The target is bacterioferritin from Bacillota.

Target sequence: MDQEDLIRRLNWFYSLEMNQVELYKVQSKQFKDHYAGQVFERVAAIEQSHVDNVAARITSLGAKPTLLGEVVSPILGMSLGNLMSLTGLERTLQLNMELERKAMSDYKKLIEDLVAGGEDPGGDLCSQLKDNFVDEHLHTALFDTLRENLMEDKIETL

Starting minibinder sequence: NERIEELRAALAGAELFLYFFLGLSPDGNDYPEDEEEAASNEFGRELLEELKEMVEKAIKRIEEEEAQ

This is the structural model for those sequences.
Amino acid sequence: MDQEDLIRRLNWFYSLEMNQVELYKVQSKQFKDHYAGQVFERVAAIEQSHVDNVAARITSLGAKPTLLGEVVSPILGMSLGNLMSLTGLERTLQLNMELERKAMSDYKKLIEDLVAGGEDPGGDLCSQLKDNFVDEHLHTALFDTLRENLMEDKIETL
Amino acid sequence: NERIEELRAALAGAELFLYFFLGLSPDGNDYPEDEEEAASNEFGRELLEELKEMVEKAIKRIEEEEAQ
Repeated sequence: MDQEDLIRRLNWFYSLEMNQVELYKVQSKQFKDHYAGQVFERVAAIEQSHVDNVAARITSLGAKPTLLGEVVSPILGMSLGNLMSLTGLERTLQLNMELERKAMSDYKKLIEDLVAGGEDPGGDLCSQLKDNFVDEHLHTALFDTLRENLMEDKIETL
Repeated sequence: NERIEELRAALAGAELFLYFFLGLSPDGNDYPEDEEEAASNEFGRELLEELKEMVEKAIKRIEEEEAQ
């Protein structure tokens, strides 16, 4: 994988993760009286750390972090978040789970492509991407568990 | 009507989000690479249709209220 392709792939994550931050922030406010609101706030902070580490990597490659084209902005995540309030908590958790699963798949593909291209699988870049991948896996599982427990009303006791 | 315009703008933003990040194609042909992507595309389209219906109903209600 050449450097131009790597920067393009990293800007995808920069765009996705930044929109996830805004989506989850809106959700944390919408559900502030539910345990899930605490989870959304915490996950938003973790996704912000992904934004930061991806941006730092792009900068280290001599580029500037760029949202994909002039059409993608954090407003998209805000817009979706605002409308999702009409659908309720279960659909919100399902959306979040699918977004995290998509991010997992994309991180896995990038790591595989880098290693196939000769990148050190134990090097700083791959280690950072693996950390981000693990976070997305944890978030996917957490949202899935919260959605399942919603039907049994078990979380409200916390 | 500002309320109607706000709803349409929010739907447009949500639709664009789903296209970019859940891999939907504007022409309806998504071309998933595997069954996991196909399921994600299906979820995204179902959600988008649900949001469109909810927004259309909300707009119709506002128009009926203003016609009274």

All structures and outcomes described here are computed predictions, plausible but untested by experiment.

## Variant 1

What is your call on the binder substitutions A14→Y, F21→Y, L22→F and L47→V together: keep, cut or indifferent?

Prediction: Cut; modelled binding is far worse. In the starting design, binder A14 rests against target L80, F21 against the patch around target W12 and L16, L22 against target L99, and L47 against target M84. The variant cannot be placed reliably on the target, so no single substitution can be blamed. The starting design remains the template, the best design so far, on which the next variant is built.

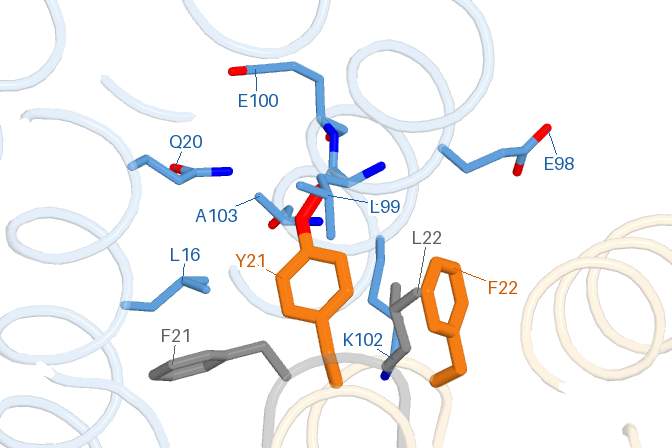
F21→Y and L22→F, with old side chains in gray, new ones in orange, and target residues including L16, L99 and K102 in blue. Throughout, dashed lines are the polar contacts of just the one model drawn; the text counts only contacts that most of the models share.

## Variant 2

Is binding to the target worse or better with A10→N?

Prediction: Better. In the binder's first helix, A10 contacts target L83. Asparagine keeps that contact and also reaches target S79, while binder L51 gains target M84. A small amide plausibly suits a site where a serine borders the hydrophobic surface. N10 joins the template.

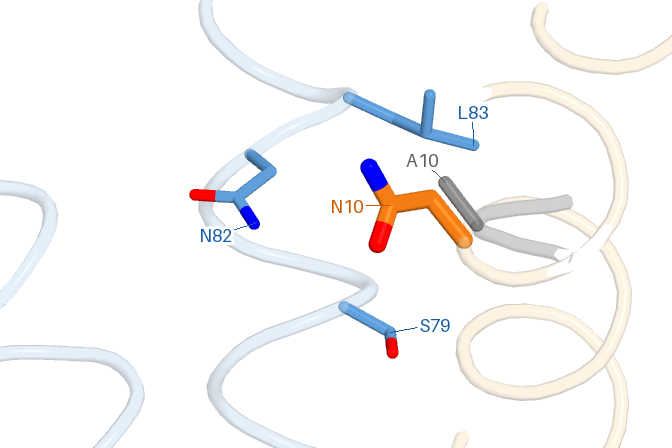
A10→N beside target S79, N82 and L83.

## Variant 3

Do A9→S, N10→Y, E36→D and F43→M undermine what the template already does well?

Prediction: Yes, they are expected to weaken binding. Binder Y10 adds target M78 and N82 to that position's contacts, but the shorter D36 gives up target R101, and binder L51 loses target M84. Binder M43 meets the same target residues as F43 (Q94, L95 and E98), and position 9 still only grazes target S79. The losses may outweigh the tyrosine's wider reach. The template stays.

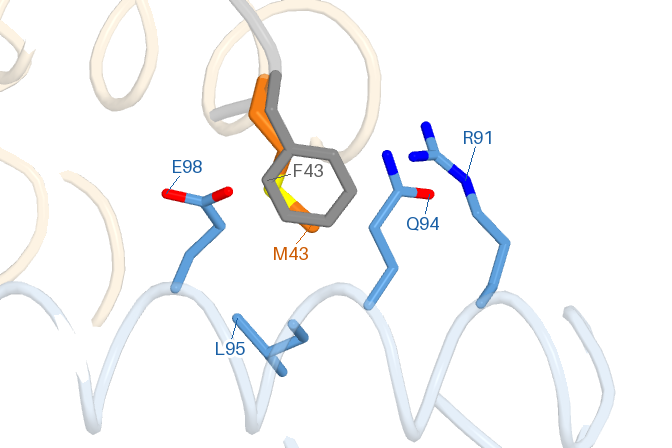
F43→M with target R91, Q94, L95 and E98.

## Variant 4

Which word fits the binding of the L16→M variant: stronger or weaker?

Prediction: Neither; computed binding is about equal. Leucine and methionine at binder position 16, in the first helix, both lie against target L76. That contact apparently accepts either medium-sized hydrophobic side chain. The template keeps its leucine.

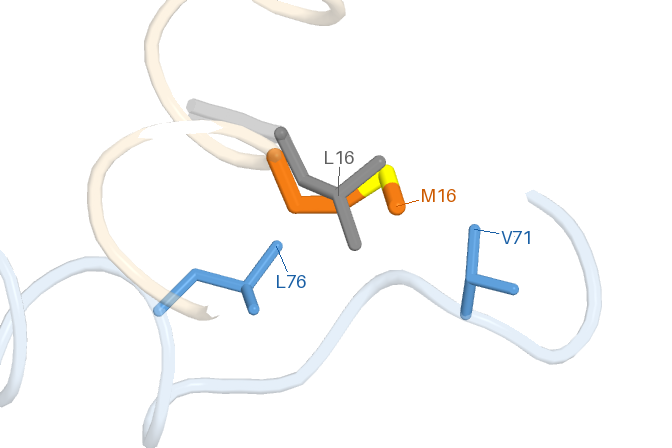
Binder L16→M near target V71 and L76.

## Variant 5

Which better describes the S40→F variant: a stronger binder than the template, or a weaker one?

Prediction: A stronger binder, as modelled. In the binder's second helix, S40 only brushes target E98, whereas phenylalanine lies against target R101 and K102. Arginine and lysine carry their charges on long hydrocarbon stems, which probably give the ring a surface to cover. F40 is carried forward.

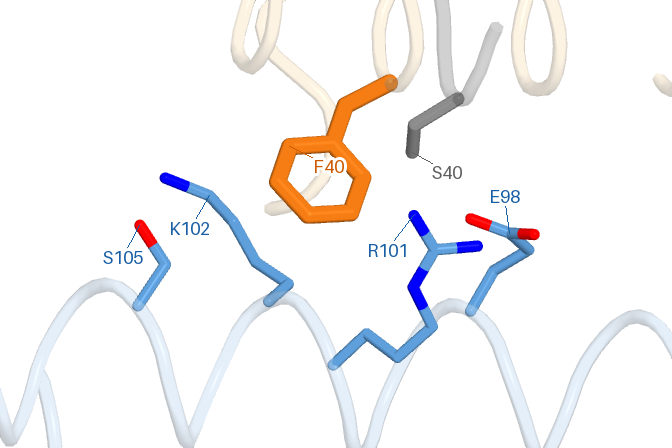
S40→F among target E98, R101, K102 and S105.

## Variant 6

Do A14→Y, F20→M and E50→Q improve complementarity at the interface?

Prediction: No, modelled binding worsens greatly. In the template, binder A14 contacts target L80, F20 contacts target V72, and E50 forms a salt bridge with target R91. No dependable bound structure emerges for the variant. Tyrosine may crowd position 14, and neutral glutamine cannot form a salt bridge, but these effects are not separated here. The template is unchanged.

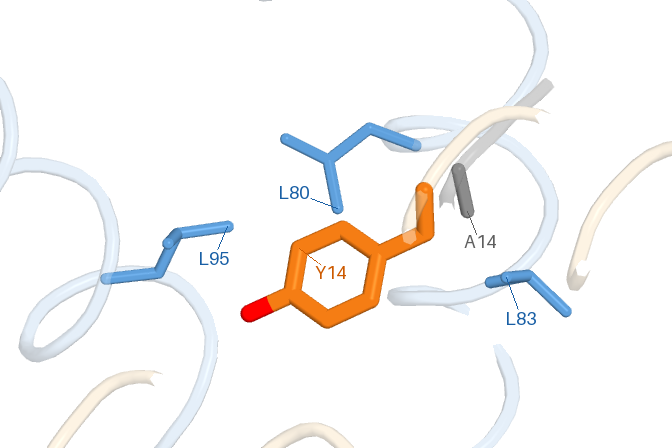
A14→Y with target L80, L83 and L95.

## Variant 7

Keep, cut or indifferent: what is your call on A14→L alone?

Prediction: Cut; computed binding worsens. Binder L14 retains alanine's contact with target L80 and adds target L83, yet binder L22, further along the helix, loses target L99. A likely reading is that extra bulk at position 14 keeps the helix from settling closely, so a local gain costs contact elsewhere. A14 stays.

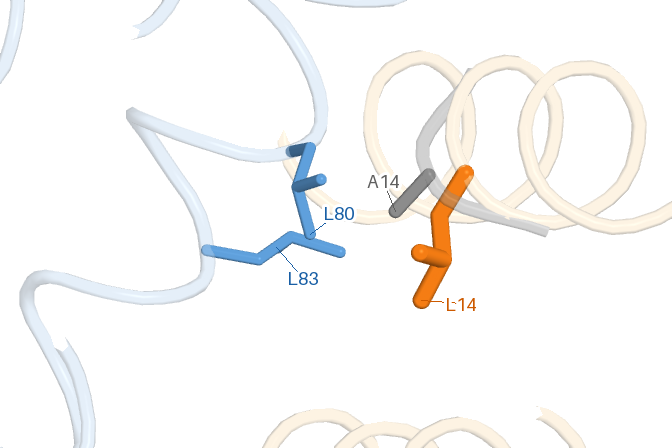
A14→L next to target L80 and L83.

## Variant 8

With L11→I, E36→I and E50→T, is binding worse or better?

Prediction: Far worse. Binder I11 meets target L83 just as leucine does, but the polar links of the second helix come apart. I36 loses the glutamate's hydrogen bond to target S105, and T50 scarcely reaches target R91, the salt-bridge partner of E50. Binder E37, though unchanged, also loses its salt bridge to target K109. These losses probably account for much of the decline, and none of the substitutions is kept.

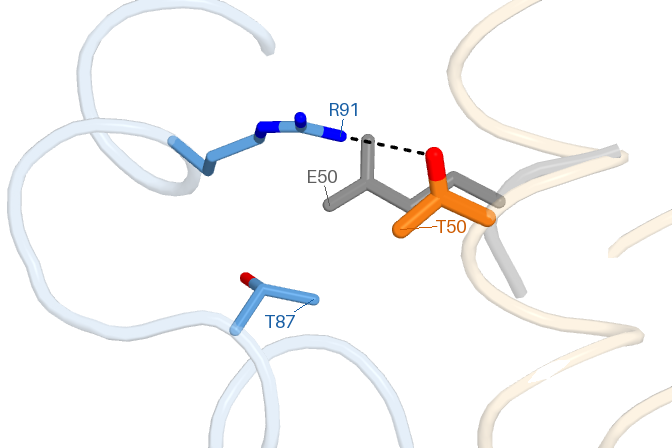
E50→T near target T87 and R91.

## Variant 9

Do L7→F, F21→A and M54→L undermine the template's hold on the target?

Prediction: No, they build on it, and expected binding improves. Binder L7 hardly touches target L83, while F7 covers target L83 and L86. Binder L54 keeps target L86 but drops T87.

Binder F21 sits against target W12, S15, L16, N19 and V72, whereas A21 makes only glancing contacts. Its neighbours take up part of that patch: binder F20 gains target W12 and S15, and binder F17 gains target L16 while losing target G77. Removing one ring may let the adjacent rings fit better, although the credit belongs to the set. All three substitutions enter the template.

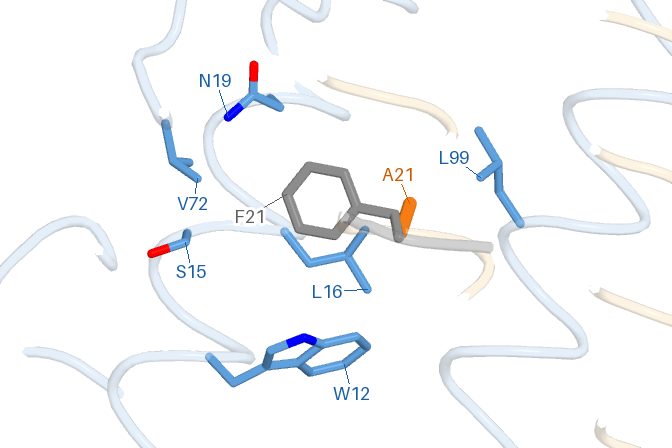
F21→A with target W12, S15, L16, N19, V72 and L99.

## Variant 10

Pick the word for the A14→I variant's binding: stronger or weaker?

Prediction: Weaker, by a large computed margin. Binder A14 fits against target L80, but with isoleucine there is no trustworthy arrangement of the complex. Together with the leucine and tyrosine variants, this suggests a space too tight for large side chains. Isoleucine branches right next to the backbone, which may make it harder to accommodate than leucine. The template retains A14.

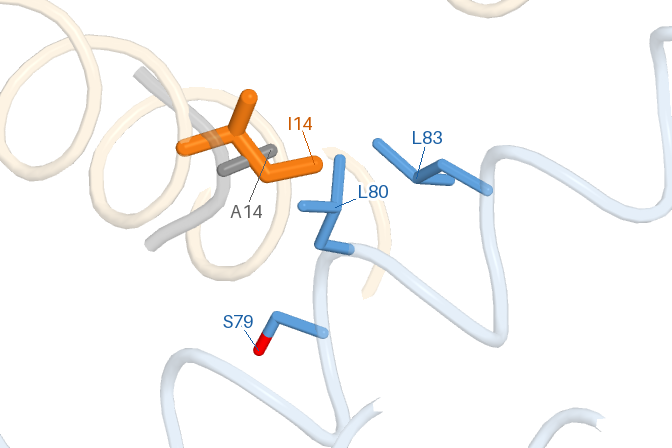
A14→I beside target S79, L80 and L83.

## Variant 11

Is the L22→I variant a stronger binder than the template, or a weaker one?

Prediction: A weaker one, as modelled. In the current template, L22 of the first helix leans on target K102, while I22 makes no lasting contact with the target. The two side chains are the same size, so the likely cause is shape: isoleucine holds more of its bulk near the backbone. The substitution is dropped.

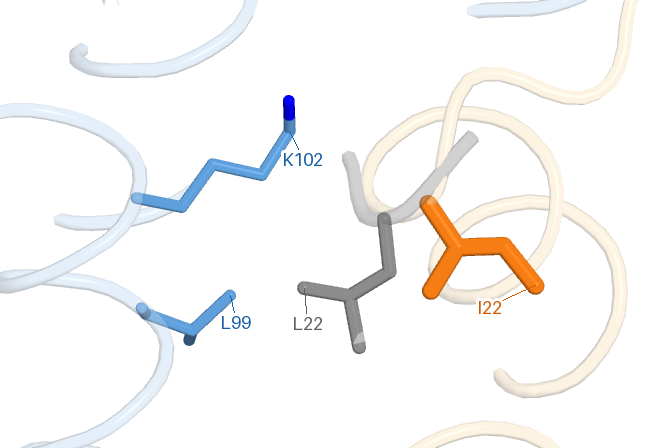
L22→I with target L99 and K102.

## Variant 12

Do L11→V, F17→I, F43→I and E50→D make the binder more complementary to the target?

Prediction: No, expected binding falls steeply. In the template, binder L11 meets target L83, and F17 spans target L16, N19, L76, L80 and L99. Binder F43 covers target Q94, L95 and E98, and E50 pairs with target R91. Every replacement is smaller, which could leave gaps and stretch the salt bridge, but the variant's position on the target is too uncertain to confirm this. The template stands.

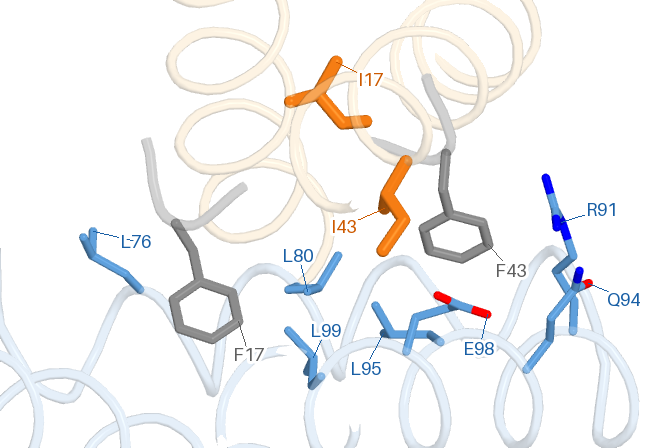
F17→I and F43→I, with the variant laid onto the template's pose, near target L76, L80, Q94, L95, E98 and L99.

## Variant 13

Make the call on F7→L, L22→F, Y31→K and A39→E: keep, cut or indifferent?

Prediction: Keep; modelled binding improves. Binder F22 exchanges leucine's contact with target K102 for target L95, E98 and L99, and the backbone of binder A21 gains a hydrogen bond to that lysine. Binder E39 newly skims target R101, while loop position 31 has no steady contact before or after. The restored L7 only grazes target L83, giving up the ring's hold on target L83 and L86, and binder F20 loses target V72.

A ring at position 22 resting on the target's leucines is a plausible source of the gain, though it is not isolated. L22→F also appears in variant 1, so the accompanying substitutions evidently matter. All four pass into the template.

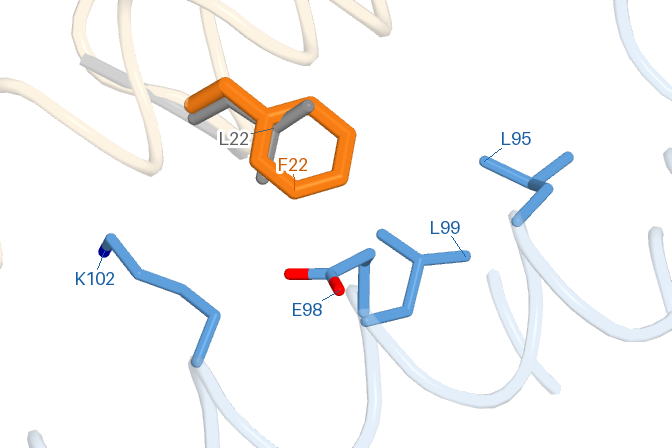
L22→F among target L95, E98, L99 and K102.

## Variant 14

Is binding worse or better with A21→I, K57→E and E63→R?

Prediction: Worse. Binder I21 reaches target W12 and L16, but the backbone hydrogen bond to target K102 disappears. Binder F17 and F20 both lose target L16, picking up target G77 and V72 respectively, and binder L47 loses target L95. Isoleucine may be displacing the neighbouring rings. Binder positions 57 and 63 have no steady target contact in either design, so any effect of their charge reversals is unexplained. The template stays.

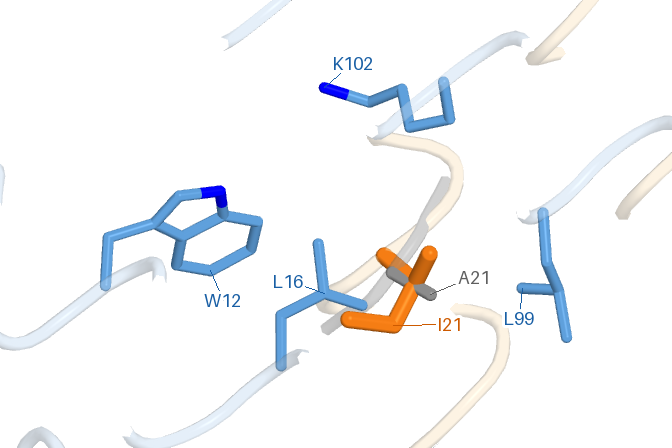
A21→I with target W12, L16, L99 and K102.

## Variant 15

Do D34→E, F43→Y and L51→R undercut what the template does well?

Prediction: Yes, severely; computed binding is much weaker. Binder R51 still meets target L83 and M84, but brings a charge to a hydrophobic patch, and binder N10 and L11 both lose target L83, with N10 also losing target S79. Binder Y43 keeps target E98 but leaves Q94 and L95, and loop residue 34 loses its faint contact with target K109. New packing of binder F20 against target V72 and binder E50 against target R91 does not compensate. Added polarity against the target's leucines is a likely cause. Nothing is carried forward.

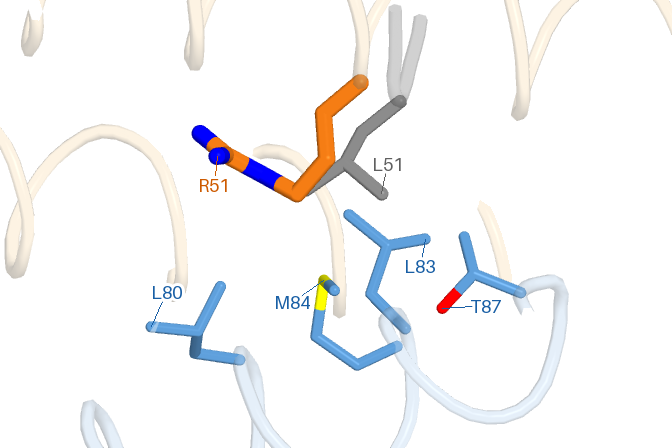
L51→R beside target L80, L83, M84 and T87.

## Variant 16

Do the binder substitutions L16→I, F20→L and L47→D improve the fit at the interface?

Prediction: No, expected binding is far worse. In the template, binder L16 touches target L76, F20 covers target W12, S15 and L16, and L47 sits among target M84, R91 and L95. The variant yields no credible bound arrangement. Burying aspartate in a largely hydrophobic site is probably costly, although either first-helix substitution could contribute. The template is retained.

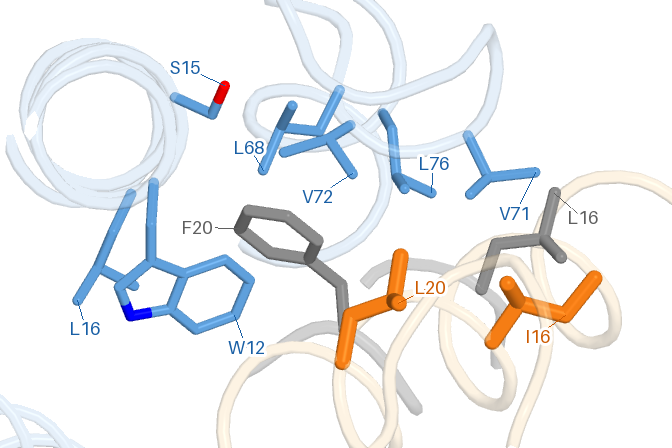
Binder F20→L and L16→I near target W12, S15, L16, V72 and L76.

## What the target wants from a binder

The best design overall is variant 13, predicted to bind far better than the start. It carries A10→N, F21→A, L22→F, Y31→K, A39→E, S40→F and M54→L.

Final sequence: NERIEELRANLAGAELFLYFAFGLSPDGNDKPEDEEEAEFNEFGRELLEELKELVEKAIKRIEEEEAQ

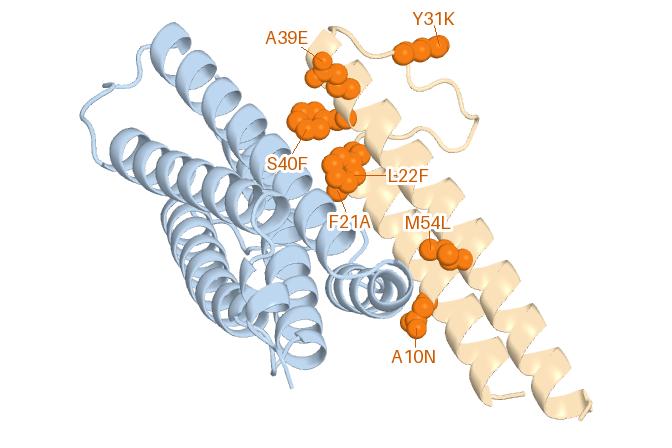
The final complex, with the target in pale blue, the binder in pale orange, and side chains that differ from the start as orange spheres.

The predictions favor two binder helices presenting a hydrophobic face to the target's leucine-rich helices. On the first, they favor phenylalanines at 17, 20 and 22, covering the surface from target W12 and L16 to L80, L95 and L99. Alanine is preferred at binder position 14 and probably at 21, though that position is never varied alone. Asparagine suits position 10, beside target S79, and binder position 16 accepts leucine or methionine.

On the second helix, the predictions favor F40 against target R101 and K102, and F43 against target Q94, L95 and E98. Binder L47, L51, L54 and V55, with L11 from the first helix, supply aliphatic cover for target L83, M84, L86 and L95. Binder glutamates 36, 37 and 50 link to target S105, K109 and R91 respectively.

The clearest things to avoid are bulk at binder position 14 and isoleucine at 22. Variants with several substitutions also argue, less directly, against charges at 47 and 51, smaller side chains in place of the interface rings, and shortening or neutralizing the glutamates at 36 and 50.